User: A cysteine sits in a helix at the binding site of this HicA family toxin, from a type II toxin-antitoxin system of Cerrena zonata. How does a nanobody meet that surface?

Target sequence: MAEYIFLRPVYFTDMCIMFGRRPTDLSYTFVLQALSACGVGISETTSGHMLRYPVDGQDVTIALHRDHHKAETIPRLTVIKIRNSMRRRWGWSRDTFRVVGDEDNGDD

Starting nanobody: QVQLVESGGGLVQAGGSLRLSCTASGRSLSDYRFAWFRQAPGKEREFLATVYMASVTEYYMDSVKGRFTISRDKGKNTVYLQMDSLKPEDTAVYYCTAVQYNLPALWYWGQGTQVTVSS

A model of the two together, with the target as the first chain:
């Protein structure tokens, strides 16, 4: 049975961009929100955030570096680096994500 | 409460052009991110393009890059999708969506506008 991560449009579009052929700079804050919506555990670190996602019942971590304390942007090259880590370590791909349909409630 | 109203859909011959509009009402949406999606019968909803209302950052998926152009009128709380070189495969209901930065995710879809491209 295929397992999909269902996301609201704002988060879905960030994941589509991140896993796209030619990603661009992304909002640091929006990416954290999108990852949280995916079920990623997020902890602040000295140099950014530690991301945790369960693989086979065990949390697997990926570090997301923040260039400086209040950087609002993840540069394109860092986007590529982290999505490649997510592919390798979490098994994520462009096909992992589905957008929530035309209902406008967030109950599920 | 924000309402989104799409307009500009219709019937067009292959190779033609249409311009869709999405107007947000109620409040200023300078901090909102807008996106266009479409859904053809029997297919899942497809993300097309996005723009930040407060900046000029635009992104296009490969399926529409070079043919579709997203733009905005910040003063009118309106986002546009200019669709050129239309193909029958572009036939779908087109949706505008908006989400607000840095608050509990407030999610808004428009009602959709039908675009039909005849061959």

Reply: All structures and effects here are computed, so they are plausible but unverified by measurement. Numbering runs sequentially along each chain, not by an antibody scheme.

The binder's framework residues Phe47 and Met61 rest on that cysteine, target Cys16. Binder Phe37 covers a hydrophobic patch formed by target Pro9, Phe12 and Val99, while binder Glu44 and Asp62 pair with target arginines. All three CDRs also touch the toxin. This design is the first incumbent, the best so far, on which each trial builds.

User: If Y59L goes into the binder, is the complex more or less stable?

Reply: Less stable, by prediction. Binder Tyr59, in CDR2, lies against target Ile17 and Thr24 and hydrogen-bonds to the backbone of target Arg22. Leucine has no hydroxyl to make such a bond, which may explain the loss, though the variant has no reliable placement to inspect.

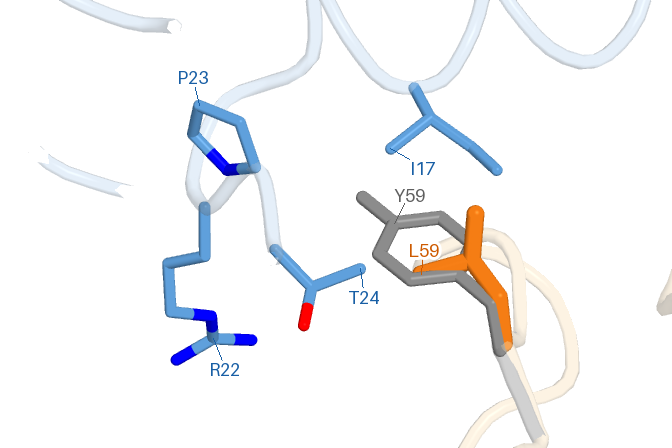
Y59L near target Ile17, Arg22, Pro23 and Thr24, with the variant laid onto the earlier pose, the old side chain gray, the new one orange and target residues blue. The close-ups each come from a single predicted structure, whose polar contacts are dashed; the text counts only contacts that most of the models share.

User: Is binding lower or higher after W107V?

Reply: Predicted binding is lower. Binder Trp107, in CDR3, rests against target Arg8, Pro9 and Asp104. Valine probably covers too little of that surface while offering nothing in exchange, but how the variant sits is uncertain.

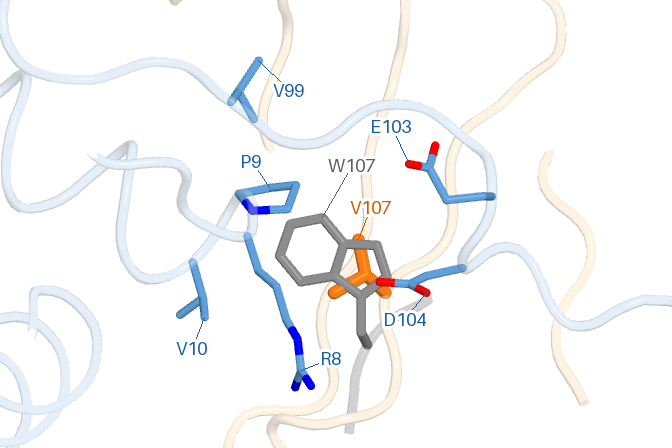
W107V near target Arg8, Pro9, Val10 and Asp104.

User: Does W107D favour binding or disfavour it?

Reply: The model favours it. Binder Asp107 still touches target Arg8 and Pro9, gives up target Asp104, and forms a salt bridge with Arg8. Binder Tyr101 also gains a hydrogen bond to the backbone of target Val10. Pairing with the arginine's charge seems worth more than covering it with a ring. W107D is carried into the new incumbent.

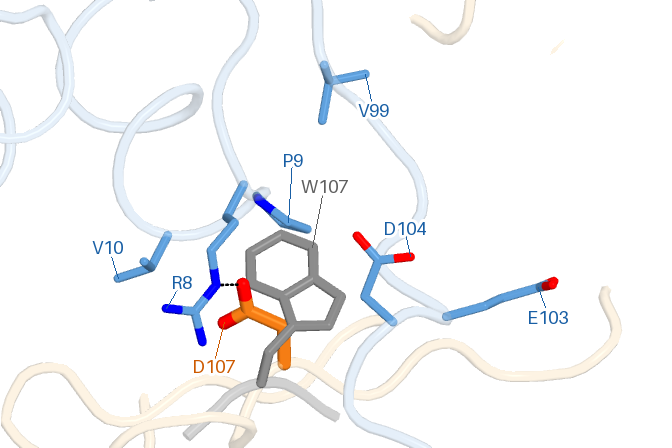
W107D with target Arg8, Pro9, Val10 and Asp104.

User: Does D107E/Y108W bring a gain in affinity?

Reply: No, it reduces predicted affinity, and no dependable pose emerges. Glutamate keeps the charge but is a carbon longer, which could misalign the bridge to target Arg8. Binder Tyr108, also in CDR3, has no lasting contact to lose, although tryptophan adds bulk. Neither replacement can be blamed separately.

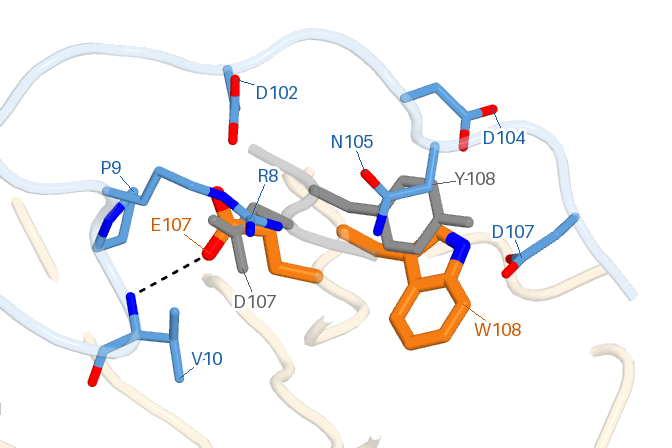
D107E/Y108W near target Arg8, Pro9, Asp102 and Asp104.

User: With Asp107 now in the binder, how would Y59L fare?

Reply: Likely worse than the incumbent. Here binder Tyr59 touches target Pro23 as well as Ile17 and Thr24, and keeps its bond to the Arg22 backbone. The leucine variant again cannot be placed with confidence, so the CDR3 salt bridge apparently does not make up for the tyrosine.

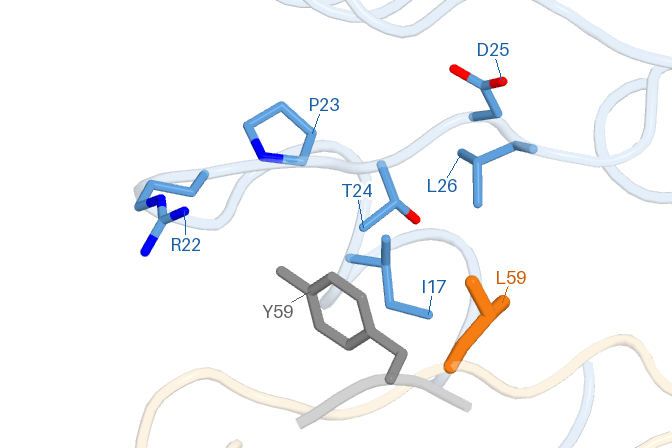
Y59L near target Ile17, Arg22, Pro23 and Thr24.

User: Is it fair to say that L103F/Y108D outperforms the incumbent?

Reply: No, predicted performance is on par. Neither CDR3 position touches the target consistently, before or after. The binder shifts, and its Phe37 leaves target Val99, its Tyr101 loses the bond to target Val10, and its Asp107 stops packing against target Arg8. The contacts do not explain why this costs so little. The incumbent stays.

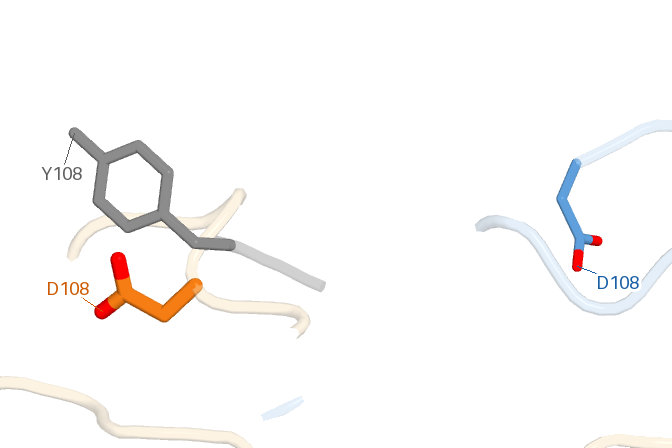
The binder's Y108D replacement with the target's own Asp108.

User: Would Y59V/D107V make the complex more or less stable?

Reply: Much less stable, the model suggests, with no trustworthy pose. The binder gives up both the tyrosine that bonds to the target Arg22 backbone and the aspartate that pairs with target Arg8. Valine can do neither job, but the share of each replacement in the loss is unknown.

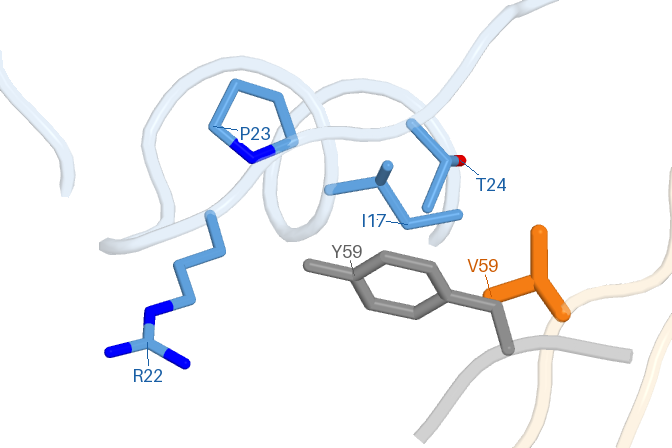
Y59V near target Ile17, Arg22, Pro23 and Thr24.

User: After Y108P, is binding lower or higher?

Reply: Neither; it is computed to be essentially the same. Proline, like tyrosine, stays clear of steady contact. Binder Arg33 gains a bond to the target Val10 backbone and binder Arg45 meets target Asp102, while binder Trp109 leaves target Gly101. Position 108 looks tolerant, and the replacement is not kept.

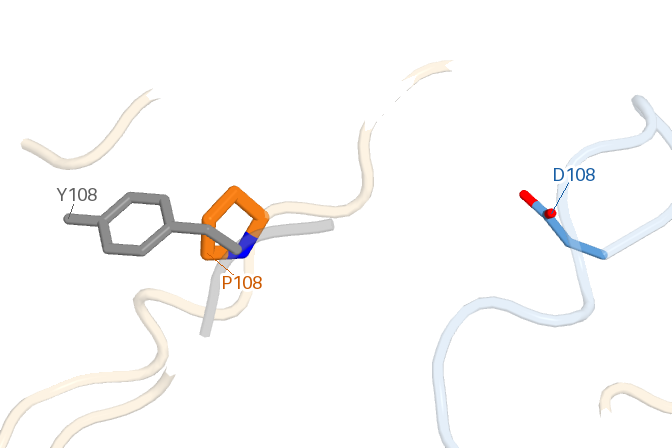
The binder's Y108P replacement with target Asp108.

User: Does Y52W work for binding or against it?

Reply: For it, according to the prediction. Binder Tyr52, in CDR2, only grazes target Phe30, whereas the larger tryptophan ring settles against it. Binder Arg33 also meets target Thr13 and binder Tyr59 presses on target Arg22, though binder Tyr101 loses its bond to target Val10. Fuller hydrophobic contact plausibly helps. Y52W joins W107D in the incumbent.

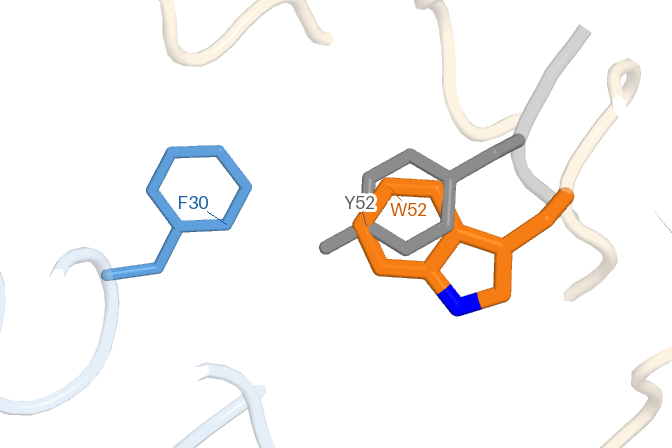
Y52W with target Phe30.

User: Is D107F an affinity-raising replacement?

Reply: No, modelled affinity falls. Phenylalanine still lies against target Arg8 and Pro9 but cannot form the salt bridge. Binder Pro104 gains target Tyr11, yet binder Arg33 leaves target Thr13, and binder Tyr101 loses contact with target Val10 and a hydrogen bond to target Asp14. Packing alone seems a poor substitute for the charge pair.

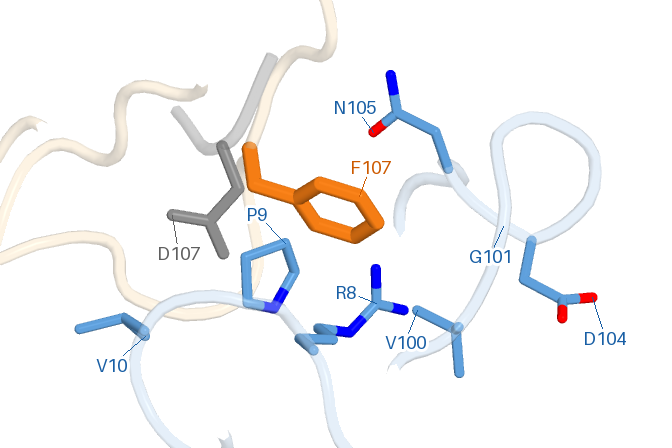
D107F with target Arg8, Pro9, Val10 and Asp104.

User: Were the binder to carry Y59N, how would it compare?

Reply: Likely far worse than the incumbent, and its position on the target is unresolved. Binder Tyr59 now spans target Ile17, Arg22, Pro23 and Thr24. Asparagine can hydrogen-bond, but it is probably too short to reach the Arg22 backbone and lacks a ring to cover the rest.

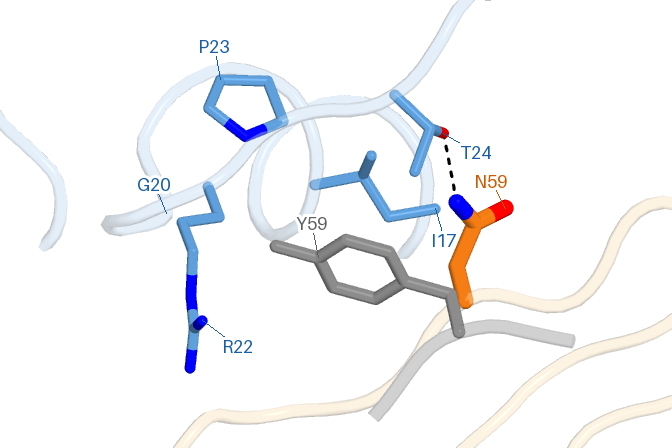
Y59N near target Ile17, Arg22, Pro23 and Thr24.

User: Does the V99K variant outperform the incumbent?

Reply: No, it is predicted to underperform badly. Binder Val99, in CDR3, nestles against target Pro9 and Val10. A long, charged lysine would plausibly be crowded there and partly cut off from water, though the model offers no firm pose to check.

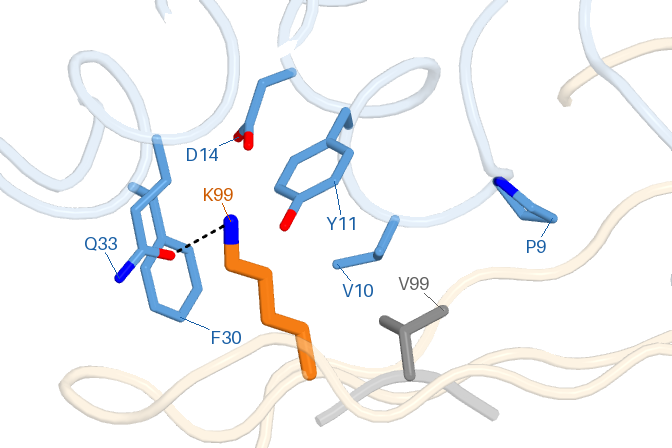
The binder's V99K replacement near target Pro9, Val10, Tyr11 and Asp14.

User: With W52V, is the complex more or less stable?

Reply: About equally stable in the model. Valine trades target Phe30 for Thr24, while binder Met53 takes over Phe30 and binder Ala54 reaches target Leu26. Binder Arg33 loses target Thr13, and binder Tyr59 stops packing on target Arg22 and Pro23. This suggests CDR2 has more than one way to cover Phe30. Trp52 stays in the incumbent.

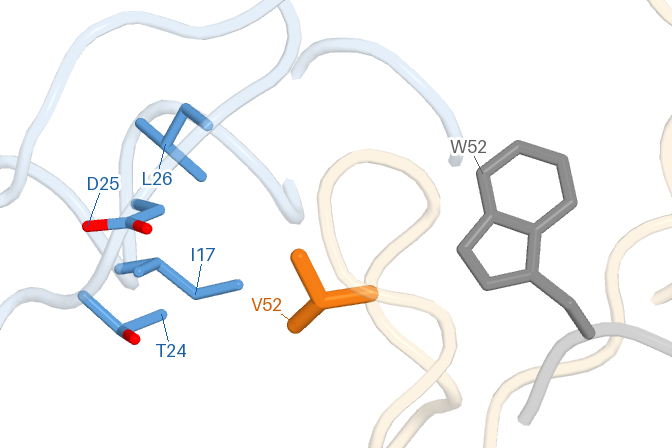
W52V with target Ile17, Thr24, Asp25 and Leu26, the old binder laid onto the new pose.

User: Does binding end up lower or higher with D107S?

Reply: It is expected to be lower. Serine loses target Arg8 and Pro9, including the salt bridge, and merely brushes target Asp102. Binder Tyr101 again lets go of target Val10 and its bond to target Asp14. Being small and polar appears insufficient without the negative charge.

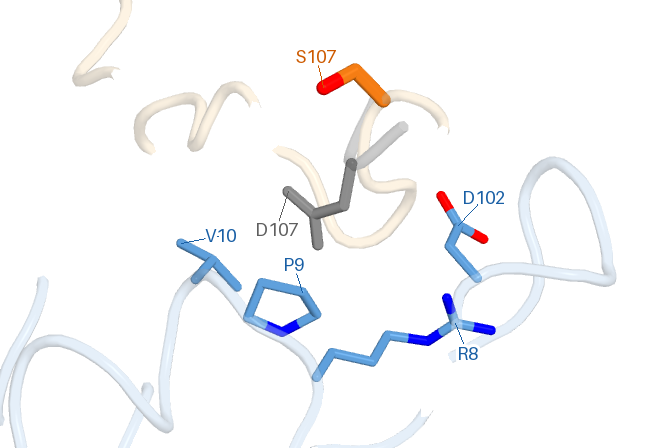
D107S with target Arg8, Pro9, Val10 and Asp102.

User: Is V99S/A105D favourable or unfavourable for binding?

Reply: Favourable, as modelled. Binder Ser99 keeps target Val10 but releases Pro9, which binder Thr97 picks up. In CDR3, Ala105 only skims target Arg8, and Asp105 makes no persistent contact. The backbone of binder Gln100 gains a hydrogen bond to Arg8, while binder Arg33 loses target Thr13 and binder Tyr59 its packing on target Arg22 and Pro23.

A smaller residue at 99 may let the loop settle differently, and added negative charge may suit the region around Arg8, but neither replacement is tested alone. Both enter the incumbent.

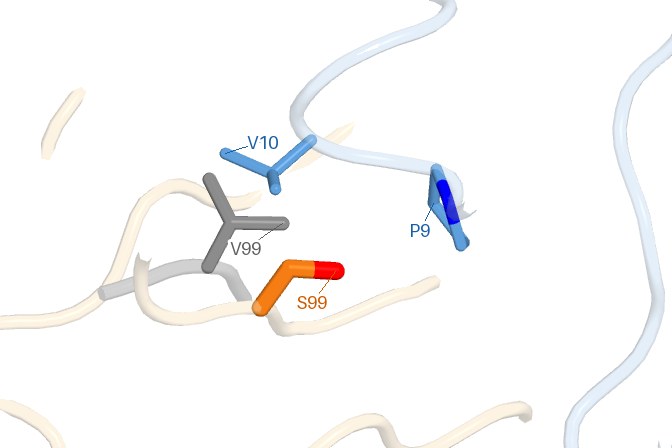
The binder's V99S replacement with target Pro9 and Val10.

User: On this incumbent, does Y59L improve affinity?

Reply: No, predicted affinity drops sharply. This time the variant has an interpretable pose: binder Leu59 keeps the contacts with target Ile17 and Thr24, but the hydrogen bond to the Arg22 backbone is gone. That points to the tyrosine's hydroxyl, held out on its ring, as what leucine fails to supply.

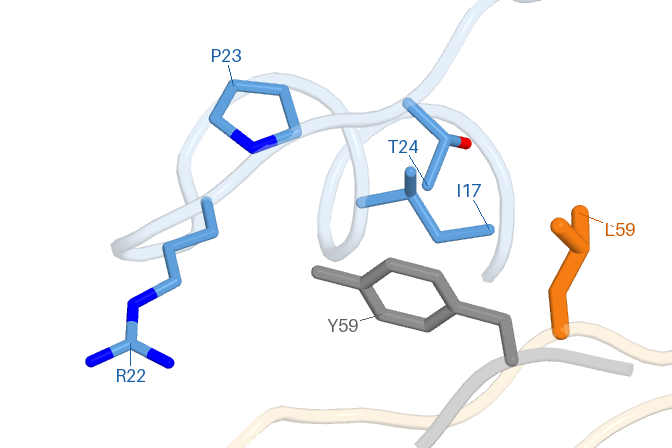
Y59L with target Ile17, Arg22, Pro23 and Thr24.

User: How would a binder carrying R33Q/Y101W fare against the target?

Reply: Likely worse than the incumbent. In CDR1, Gln33 swaps the arginine's salt bridge with target Asp14 for a hydrogen bond to target Thr13. In CDR3, Trp101 keeps the tyrosine's contacts with target Val10, Tyr11, Asp14 and Phe30 and adds target Gln33, but loses the hydrogen bond to Asp14. Binder Phe37 gains target Pro9, while binder Thr50 and Pro104 leave target Thr13 and Arg8, respectively. Depriving Asp14 of both polar partners is a plausible cause, though the two effects cannot be separated.

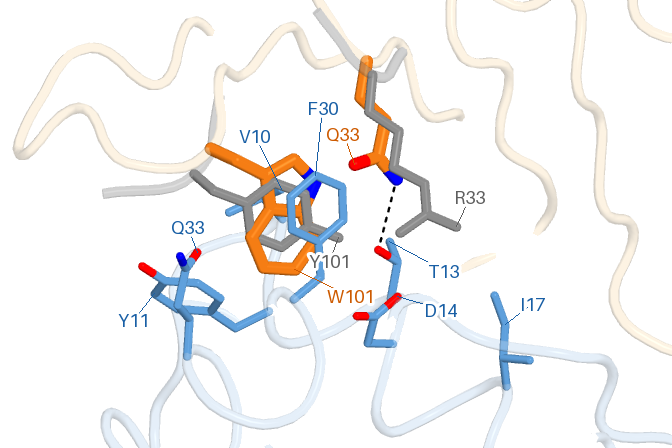
R33Q/Y101W with target Val10, Tyr11, Thr13, Asp14, Phe30 and Gln33.

User: Which design comes out best overall?

Reply: The one carrying Y52W/V99S/A105D/W107D. It is predicted to bind far better than the starting nanobody, with moderate confidence in the modelled interface.

Its sequence is: QVQLVESGGGLVQAGGSLRLSCTASGRSLSDYRFAWFRQAPGKEREFLATVWMASVTEYYMDSVKGRFTISRDKGKNTVYLQMDSLKPEDTAVYYCTASQYNLPDLDYWGQGTQVTVSS

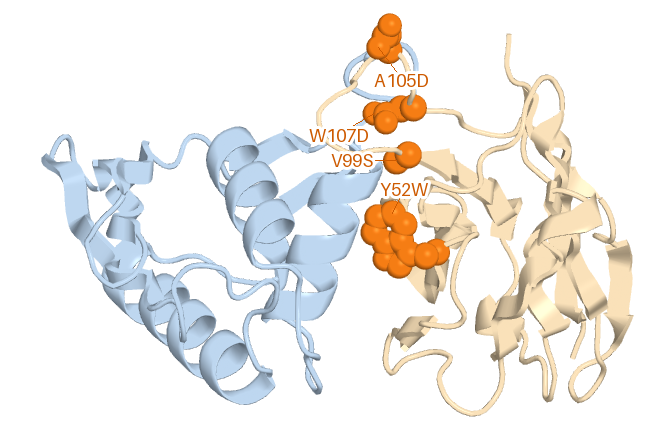
The final complex, with the target pale blue, the binder pale orange and the side chains that differ from the start as orange spheres.

User: What does this target want from a binder?

Reply: The predictions favour a hydrophobic core with well-placed polar partners around it. Binder Phe37, Phe47, Met61 and Trp109 together cover target Pro9, Phe12, Cys16 and Val99, and binder Glu44 and Asp62 pair with target Arg98, Arg21 and Arg22, although no trial tests these framework positions.

The clearest preferences are tyrosine at binder position 59, reaching the target Arg22 backbone, and aspartate at 107, pairing with target Arg8. Target Asp14 seems to want polar partners, supplied by binder Arg33 and Tyr101. Target Phe30 suits hydrophobic cover from CDR2, whether by Trp52 or by Met53 beside a valine at 52. Binder position 99 appears to need a small side chain, with serine favoured in company with Asp105, while 108 accepts proline and can be left alone.

The predictions argue against shortening binder Tyr59, neutralising binder Asp107, putting lysine against target Pro9 and Val10, or removing both polar partners of target Asp14.